User: How does this minibinder sit on its target, a hemerythrin-like domain-containing protein from Burkholderia?

Target: MDELAQQGQDDGVARGALSAKIVPLRRREDGQRAERIAHVVDAFARLRGSVVRFIAMLDERCDADEPNSTGAPDAPRFDALLQALAFGAERAEFRRLPELQRCIERVGAAERYRDVIFAHSPPASDTELRDAATMLELLDGELVGLCVAHVLAGRAEHPLPPDAASAPCSGREHSA

Starting binder: MSEESEREREELEEKLEWARKALKDLEELFEEAKEGGSDPQYIIALSIAIEKLKRFIKLLEEMLSD

Predicted structure:
């Protein structure tokens, strides 16, 4: 008596069809999830880089009389970078300071958006990963926009003689 | 369509319009700096800012296409 042969016809067909549909969906979801995680990591790294560049821009505007602080081999904490940005903006009398302050407050959430990739119980959904990456990219763009607006406003306010515009690494521009 | 969704779309459109104008102005500044023989580090900083602003524009366009 062969019990497996009698059961397999009905159950085997149903299980086989379900298994075939499940396996391709899982592999596609794994690939999509890995790509979403990489996107979040990448977006956070770009935002961090923008913060660092904005700090450097503000330090250059604060004058050559102050020694350039460089040579820190260890990457500073993100919250320390945001504090440095806020301090540098106040020192530089950034024209749109209230807007930048509100932007910095929002950027303060960036590590929480990035940290969704570490969620365990439950793991972050595909939608949560997409939303985190999008928020990080929006924060980056808004920060970059404020930096650009500051550079362009300086140009319109103080047109320089052509030769004077060659000052080192400052936010100084020249008219052409 | 909710009022919140319409307001959010309008905000993205305003940002996009601003970003496109800012990119044009920034590219003009970049060309002036190159022609005037500005400090190479300043020219590099401008090119990086241009690249980042283009990424922002692309993001806004994608969000408005959805």
């Amino acid at each position: 008596m062969d019990e497996l042969a009698q059961q397999g016809q009905d159950d085997g067909v149903a299980r086989g069809a379900l298994s075939a549909k499940i396996v391709p969906l899982r592999r596609r979801e794994d690939g999509q999830r890995a790509e979403r995680i990489a996107h979040v990591v990448d977006a956070f790294a770009r935002l961090r880089g923008s913060v660092v560049r904005f700090i450097a821009m503000l330090d250059e505007r604060c004058d050559a009389d102050e020694p350039n602080s460089t040579g820190a081999p260890d990457a500073p904490r993100f919250d320390a970078l945001l504090q440095a940005l806020a301090f540098g903006a106040e020192r530089a009398e950034f024209r749109r300071l209230p807007e930048l302050q509100r932007c910095i407050e929002r950027v303060g959430a960036a590590e929480r958006y990035r940290d969704v990739i570490f969620a365990h119980s439950p793991p972050a959904s595909d939608t949560e990963l997409r939303d985190a990456a999008t928020m990080l990219e929006l924060l980056d763009g808004e920060l970059v926009g404020l930096c650009v607006a500051h550079v362009l406003a300086g140009r319109a306010e103080h047109p320089l003689p052509p030769d004077a515009a060659s000052a080192p690494c400052s936010g100084r521009e020249h008219s052409a | 369509m909710s009022e919140e969704s319409e307001r959010e779309r309008e905000e993205l459109e305003e940002k996009l319009e601003w970003a496109r104008k800012a990119l044009k102005d920034l590219e003009e500044l970049f060309e002036e700096a190159k022609e005037g023989g500005s400090d190479p580090q300043y020219i590099i900083a401008l090119s990086i800012a241009i690249e980042k602003l283009k990424r922002f524009i692309k993001l806004l366009e994608e969000m408005l296409s959805d």

Expert: Its two helices lie mainly along the target helix spanning T134 to R155, with binder K15 and E32 forming salt bridges to target E142 and R155. The second helix also reaches target R46, S50 and R53. All structures and binding effects here are predicted, not measured.

User: Take E to V at position 32, S to L at 38, K to R at 52 and M to R at 63. Besides E32's bridge, K52 touches target S50 and V144, M63 touches target T134 and L138, and S38 has no steady partner.

Expert: This mutant ranks far worse, with no reliable pose. Losing the bridge or M63's nonpolar contact could contribute.

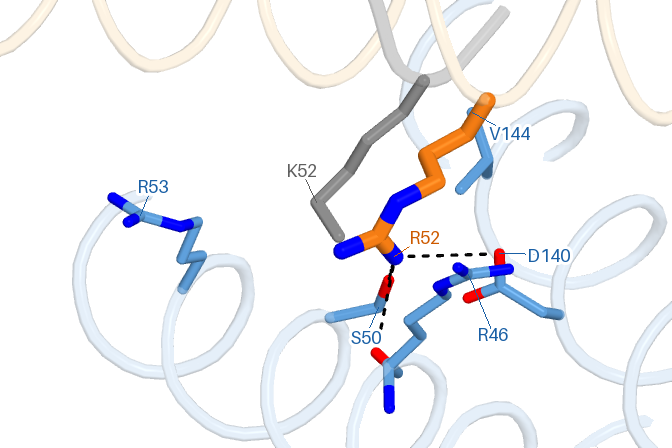
K to R at position 52 near target S50 and V144, with the old side chain gray, the new orange and target residues blue. The close-ups each come from a single predicted structure, whose polar contacts are dashed; a bond that most other predictions lack is treated as absent in the text.

User: What about L to W at position 26, Y to H at 42, R to D at 55 and F to P at 56? L26, R55 and F56 touch target V148, R46 and G141 respectively; Y42 lacks a steady contact.

Expert: It ranks far worse and cannot be placed confidently. Proline disrupts helices, making it one suspect among the four.

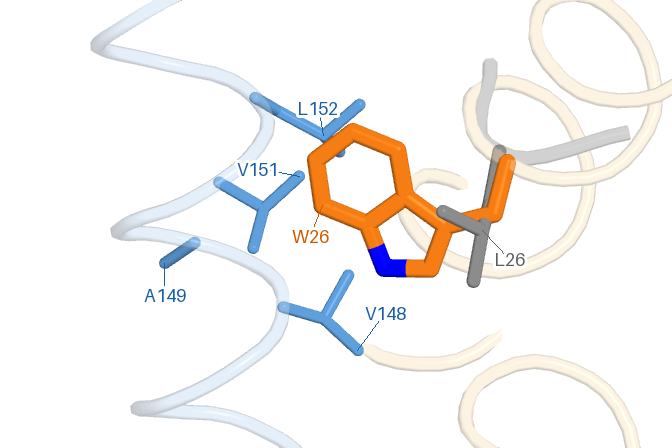
L to W at position 26, overlaid on the starting pose near target V148 and L152.

User: And I to R at position 48? I48 rests against target R53.

Expert: That ranks far worse. The binder shifts, and its new arginine pairs with target D65 but sits near R53, where like charges probably repel.

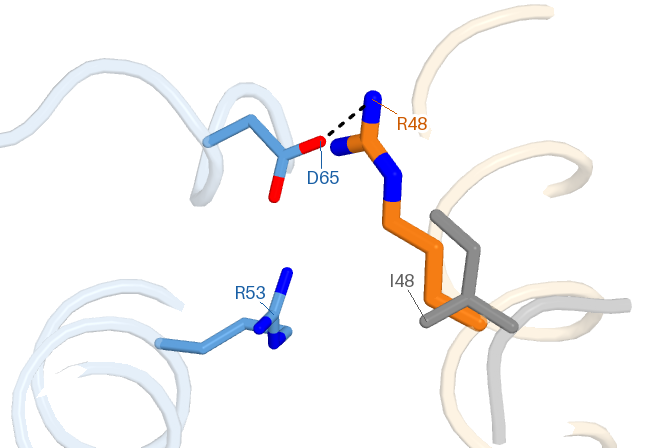
I to R at position 48, with target R53 and D65.

User: Consider K to I at position 15, S to D at 38, L to W at 53 and L to I at 59. K15 bridges to target E142, S38 is free, L53 grazes target V144 and V148, and L59 meets target E137 and L138.

Expert: The combination ranks far worse, without a dependable pose. The lost bridge or tryptophan's bulk may be responsible.

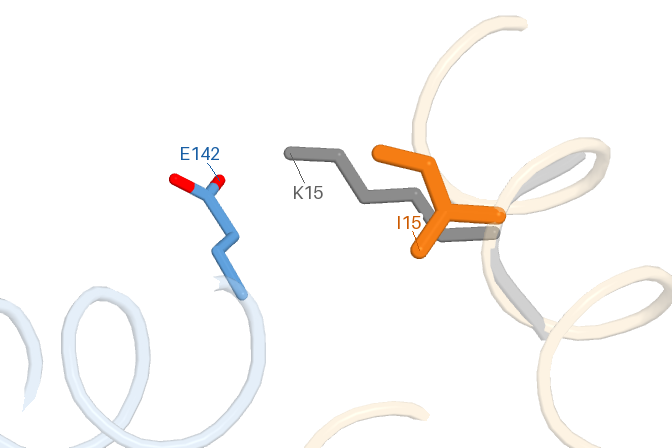
K to I at position 15, overlaid on the starting pose beside target E142.

User: Suppose L to E at position 29, S to L at 38, K to W at 52 and M to W at 63. L29 lies against target R155; the others start as before.

Expert: This ranks far worse, and no trustworthy pose emerges. Tryptophans could crowd the interface, though no mutation is isolated.

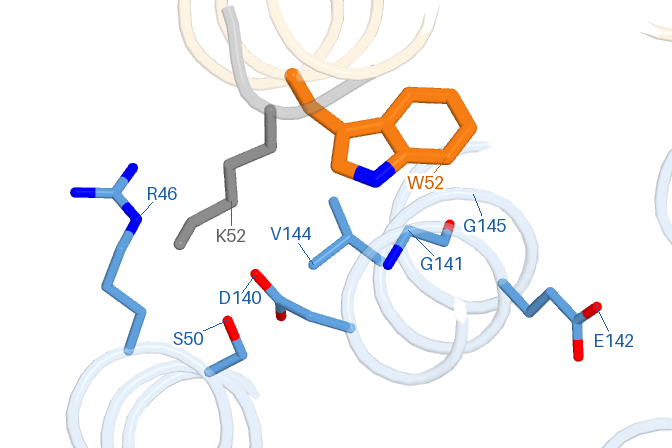
K to W at position 52, near target S50, D140 and V144.

User: What does L to Q at position 29 do alone, at that R155 contact?

Expert: It ranks far worse, leaving the placement uncertain. The contact probably needs more nonpolar surface than glutamine offers.

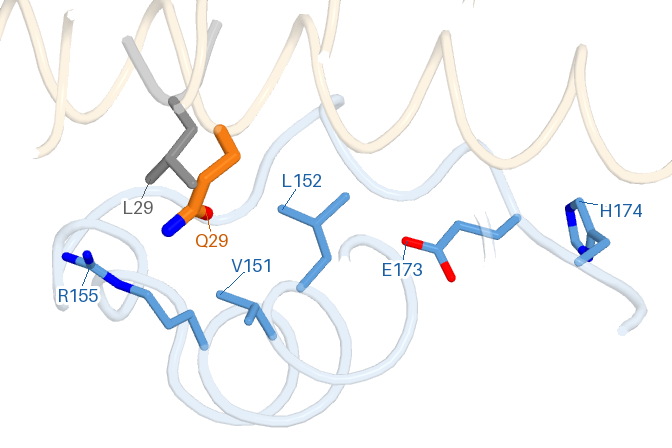
L to Q at position 29, near target V151, L152 and R155.

User: And L to G at position 53, which only brushes target V144 and V148?

Expert: The mutant ranks far worse, with no settled pose. Such light contacts hardly explain that; glycine may destabilize the binder's helix or core.

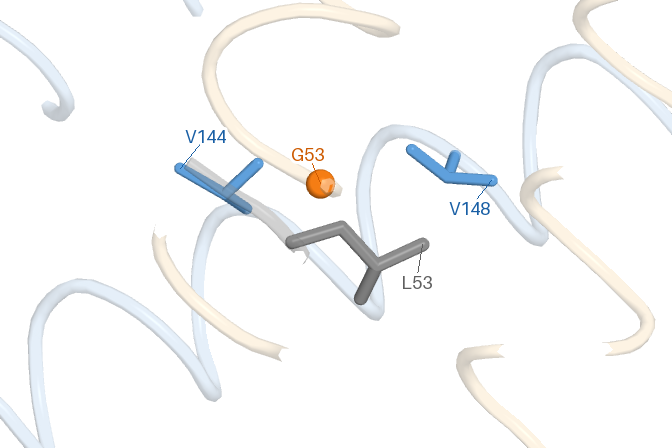
L to G at position 53, with target V144 and V148.

User: How about R to K at position 55? R55 lies against target R46, despite their like charges.

Expert: It ranks far worse, so the starting design remains the current lead. Lysine makes no steady contact, and binder W18 loses target A149. Arginine's flat end group may stack against R46 in a way lysine cannot.

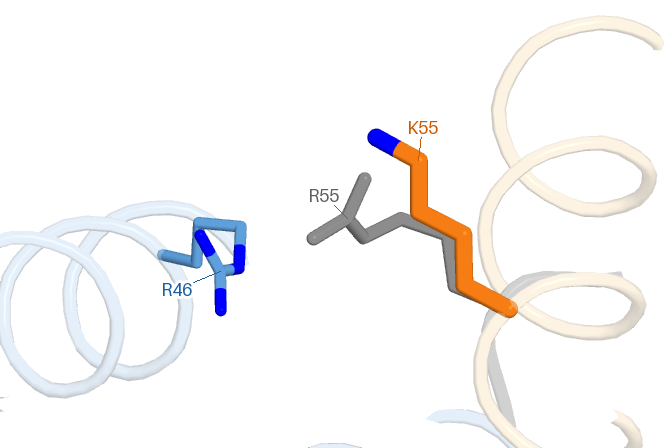
R to K at position 55, beside target R46.

User: What of L to Y at position 29, against target R155?

Expert: This ranks better and becomes the current lead. The pose shifts, with Y29 touching target V151 as well as R155, and binder Y42 reaching target C62. The ring probably supplies broad nonpolar surface that glutamine and glutamate lack.

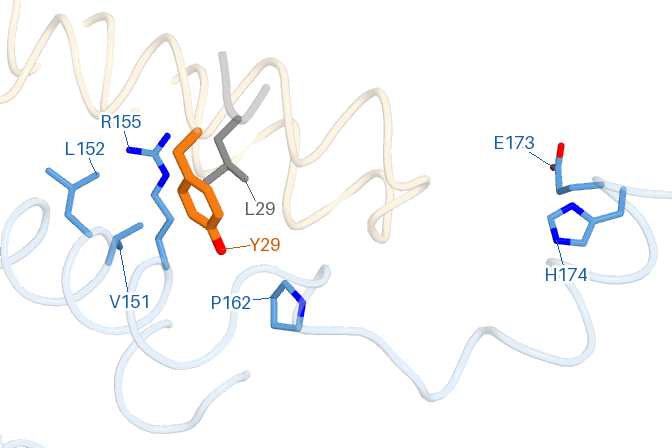
L to Y at position 29, near target V151, L152 and R155.

User: Keeping Y29, what about M to S at position 63, which covers target T134 and L138?

Expert: That ranks far worse. Serine holds neither contact, and the binder shifts, bringing its K15 near the like-charged target R106. Methionine's nonpolar reach seems to anchor this end.

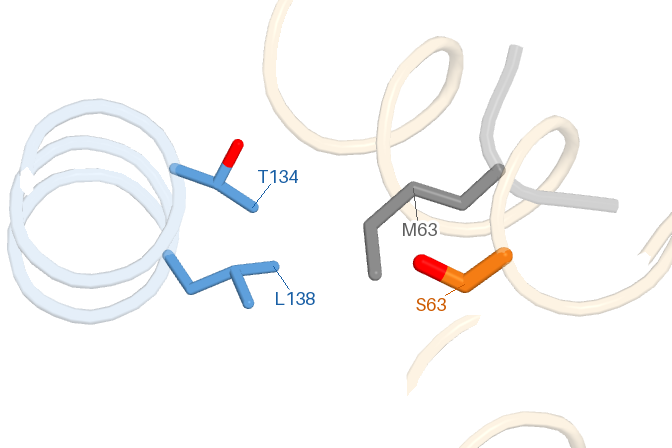
M to S at position 63, with target T134 and L138.

User: And A to L at position 22? A22 just skims target V148 and L152.

Expert: The mutant ranks better, so the current lead now carries L22 and Y29. Leucine contacts target G145, V148 and A149, likely filling space left by the small glycine and alanine.

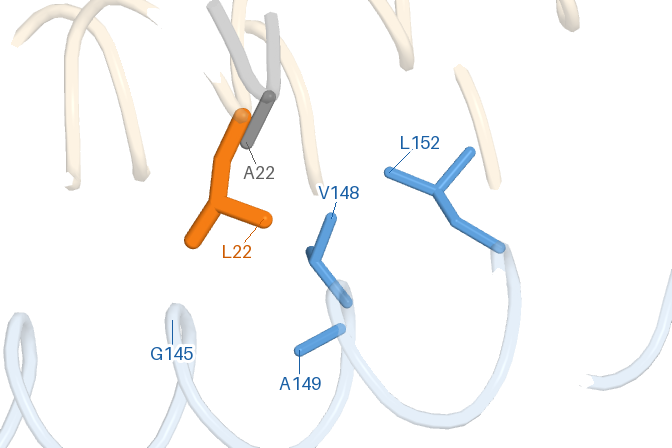
A to L at position 22, among target G145, V148, A149 and L152.

User: Take S to G at position 47, A to D at 49, K to A at 52 and F to Y at 56. S47 has no steady partner, and A49 grazes target V144 and V148. K52 now meets target S50, D140 and V144, and F56 meets target L138, G141 and E142.

Expert: Together they rank better, and all four join the current lead. D49 forms a salt bridge with target R53 and touches target F54 and V148. A52 keeps only V144, Y56 keeps G141 and E142, and G47 stays free. The new charge pair may help, but credit cannot be divided.

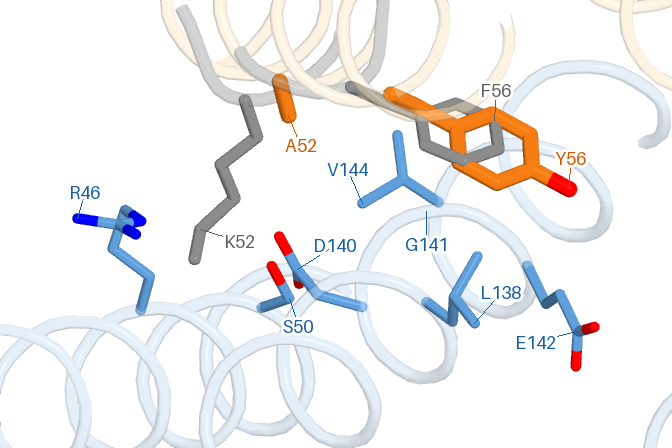
F to Y at position 56 and K to A at 52, near target G141, E142 and V144.

User: What about L to V at position 22, L to Y at 26, L to F at 46 and R to I at 55? In order, these touch target G145 and A149, V148, M57 (faintly) and R46.

Expert: This ranks far worse, and its placement is unreliable. Shortening L22 or removing R55 would fit the single mutants, but neither is singled out.

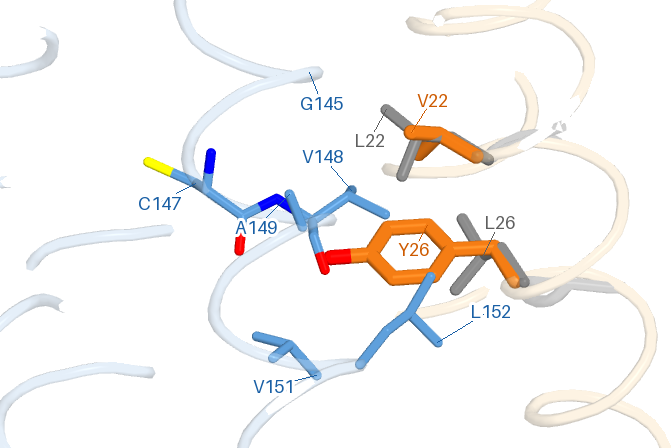
L to Y at position 26 and L to V at 22, overlaid on the lead's pose near target G145, V148 and A149.

User: Consider D to N at position 25, L to K at 46, D to E at 49 and A to L at 52. D25 and L46 skim target L152 and M57, D49 bridges to target R53, and A52 touches target V144.

Expert: The set ranks far worse, with no convincing pose. Longer side chains at 49 and 52 might not fit, though the cause is unresolved.

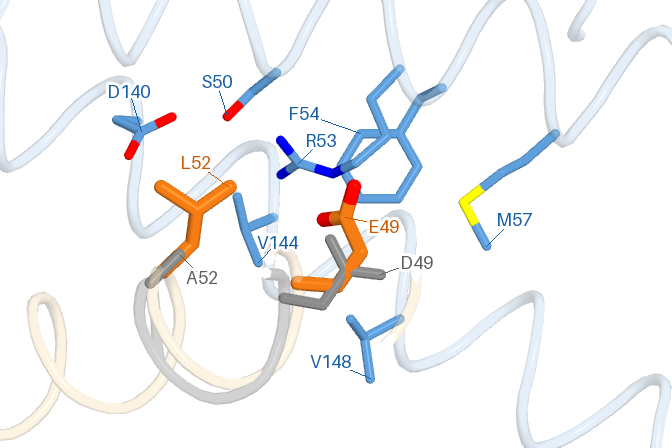
D to E at position 49 and A to L at 52, overlaid on the lead's pose near target R53, F54 and V144.

User: And S to Y at position 38, the loop residue without a steady contact?

Expert: It ranks about the same, so the current lead keeps serine. Tyrosine only brushes target P161, apparently adding little.

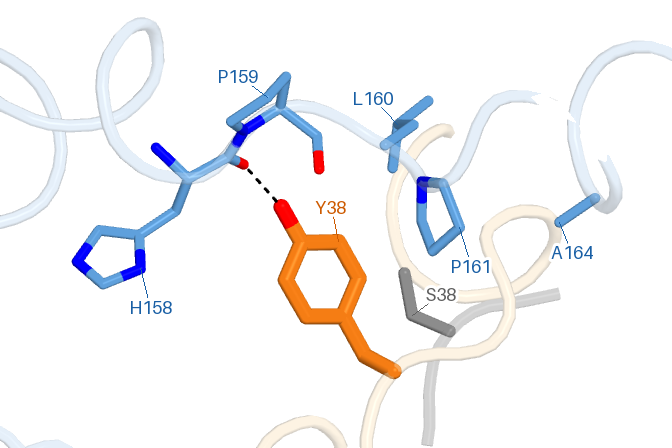
S to Y at position 38, near target L160 and P161.

User: Which design is best overall, and what does this target want?

Expert: The best carries L22, Y29, G47, D49, A52 and Y56. It ranks far better than the start, with a confidently predicted interface.

Final binder: MSEESEREREELEEKLEWARKLLKDLEEYFEEAKEGGSDPQYIIALGIDIEALKRYIKLLEEMLSD

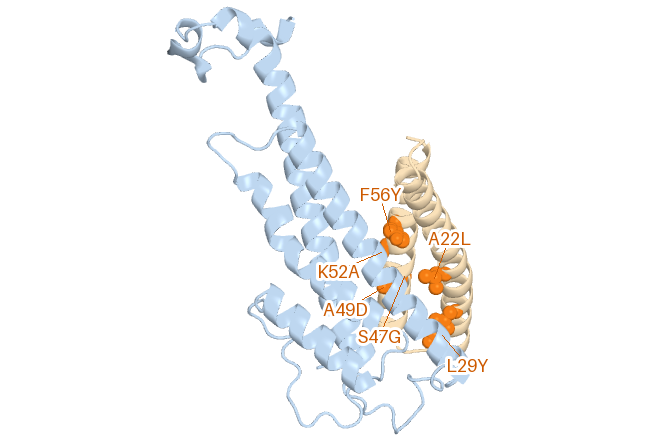
The final complex, with the target pale blue, the binder pale orange and mutated side chains as orange spheres.

The predictions favor nonpolar coverage of the target's main helix: leucine at binder position 22 over G145 and A149, tyrosine at 29 against V151, L152 and R155, and methionine at 63 on L138. Binder W18, L26 and L59 add packing, while K15 and E32 bridge to target E142 and R155.

Beside target R53, they favor uncharged isoleucine at 48, and beside target R46, arginine at 55. Aspartate at 49, alanine at 52 and tyrosine at 56 are supported only as a group, along with glycine at 47. The predictions argue against arginine at 48, glycine at 53, lysine at 55, glutamine at 29 and serine at 63.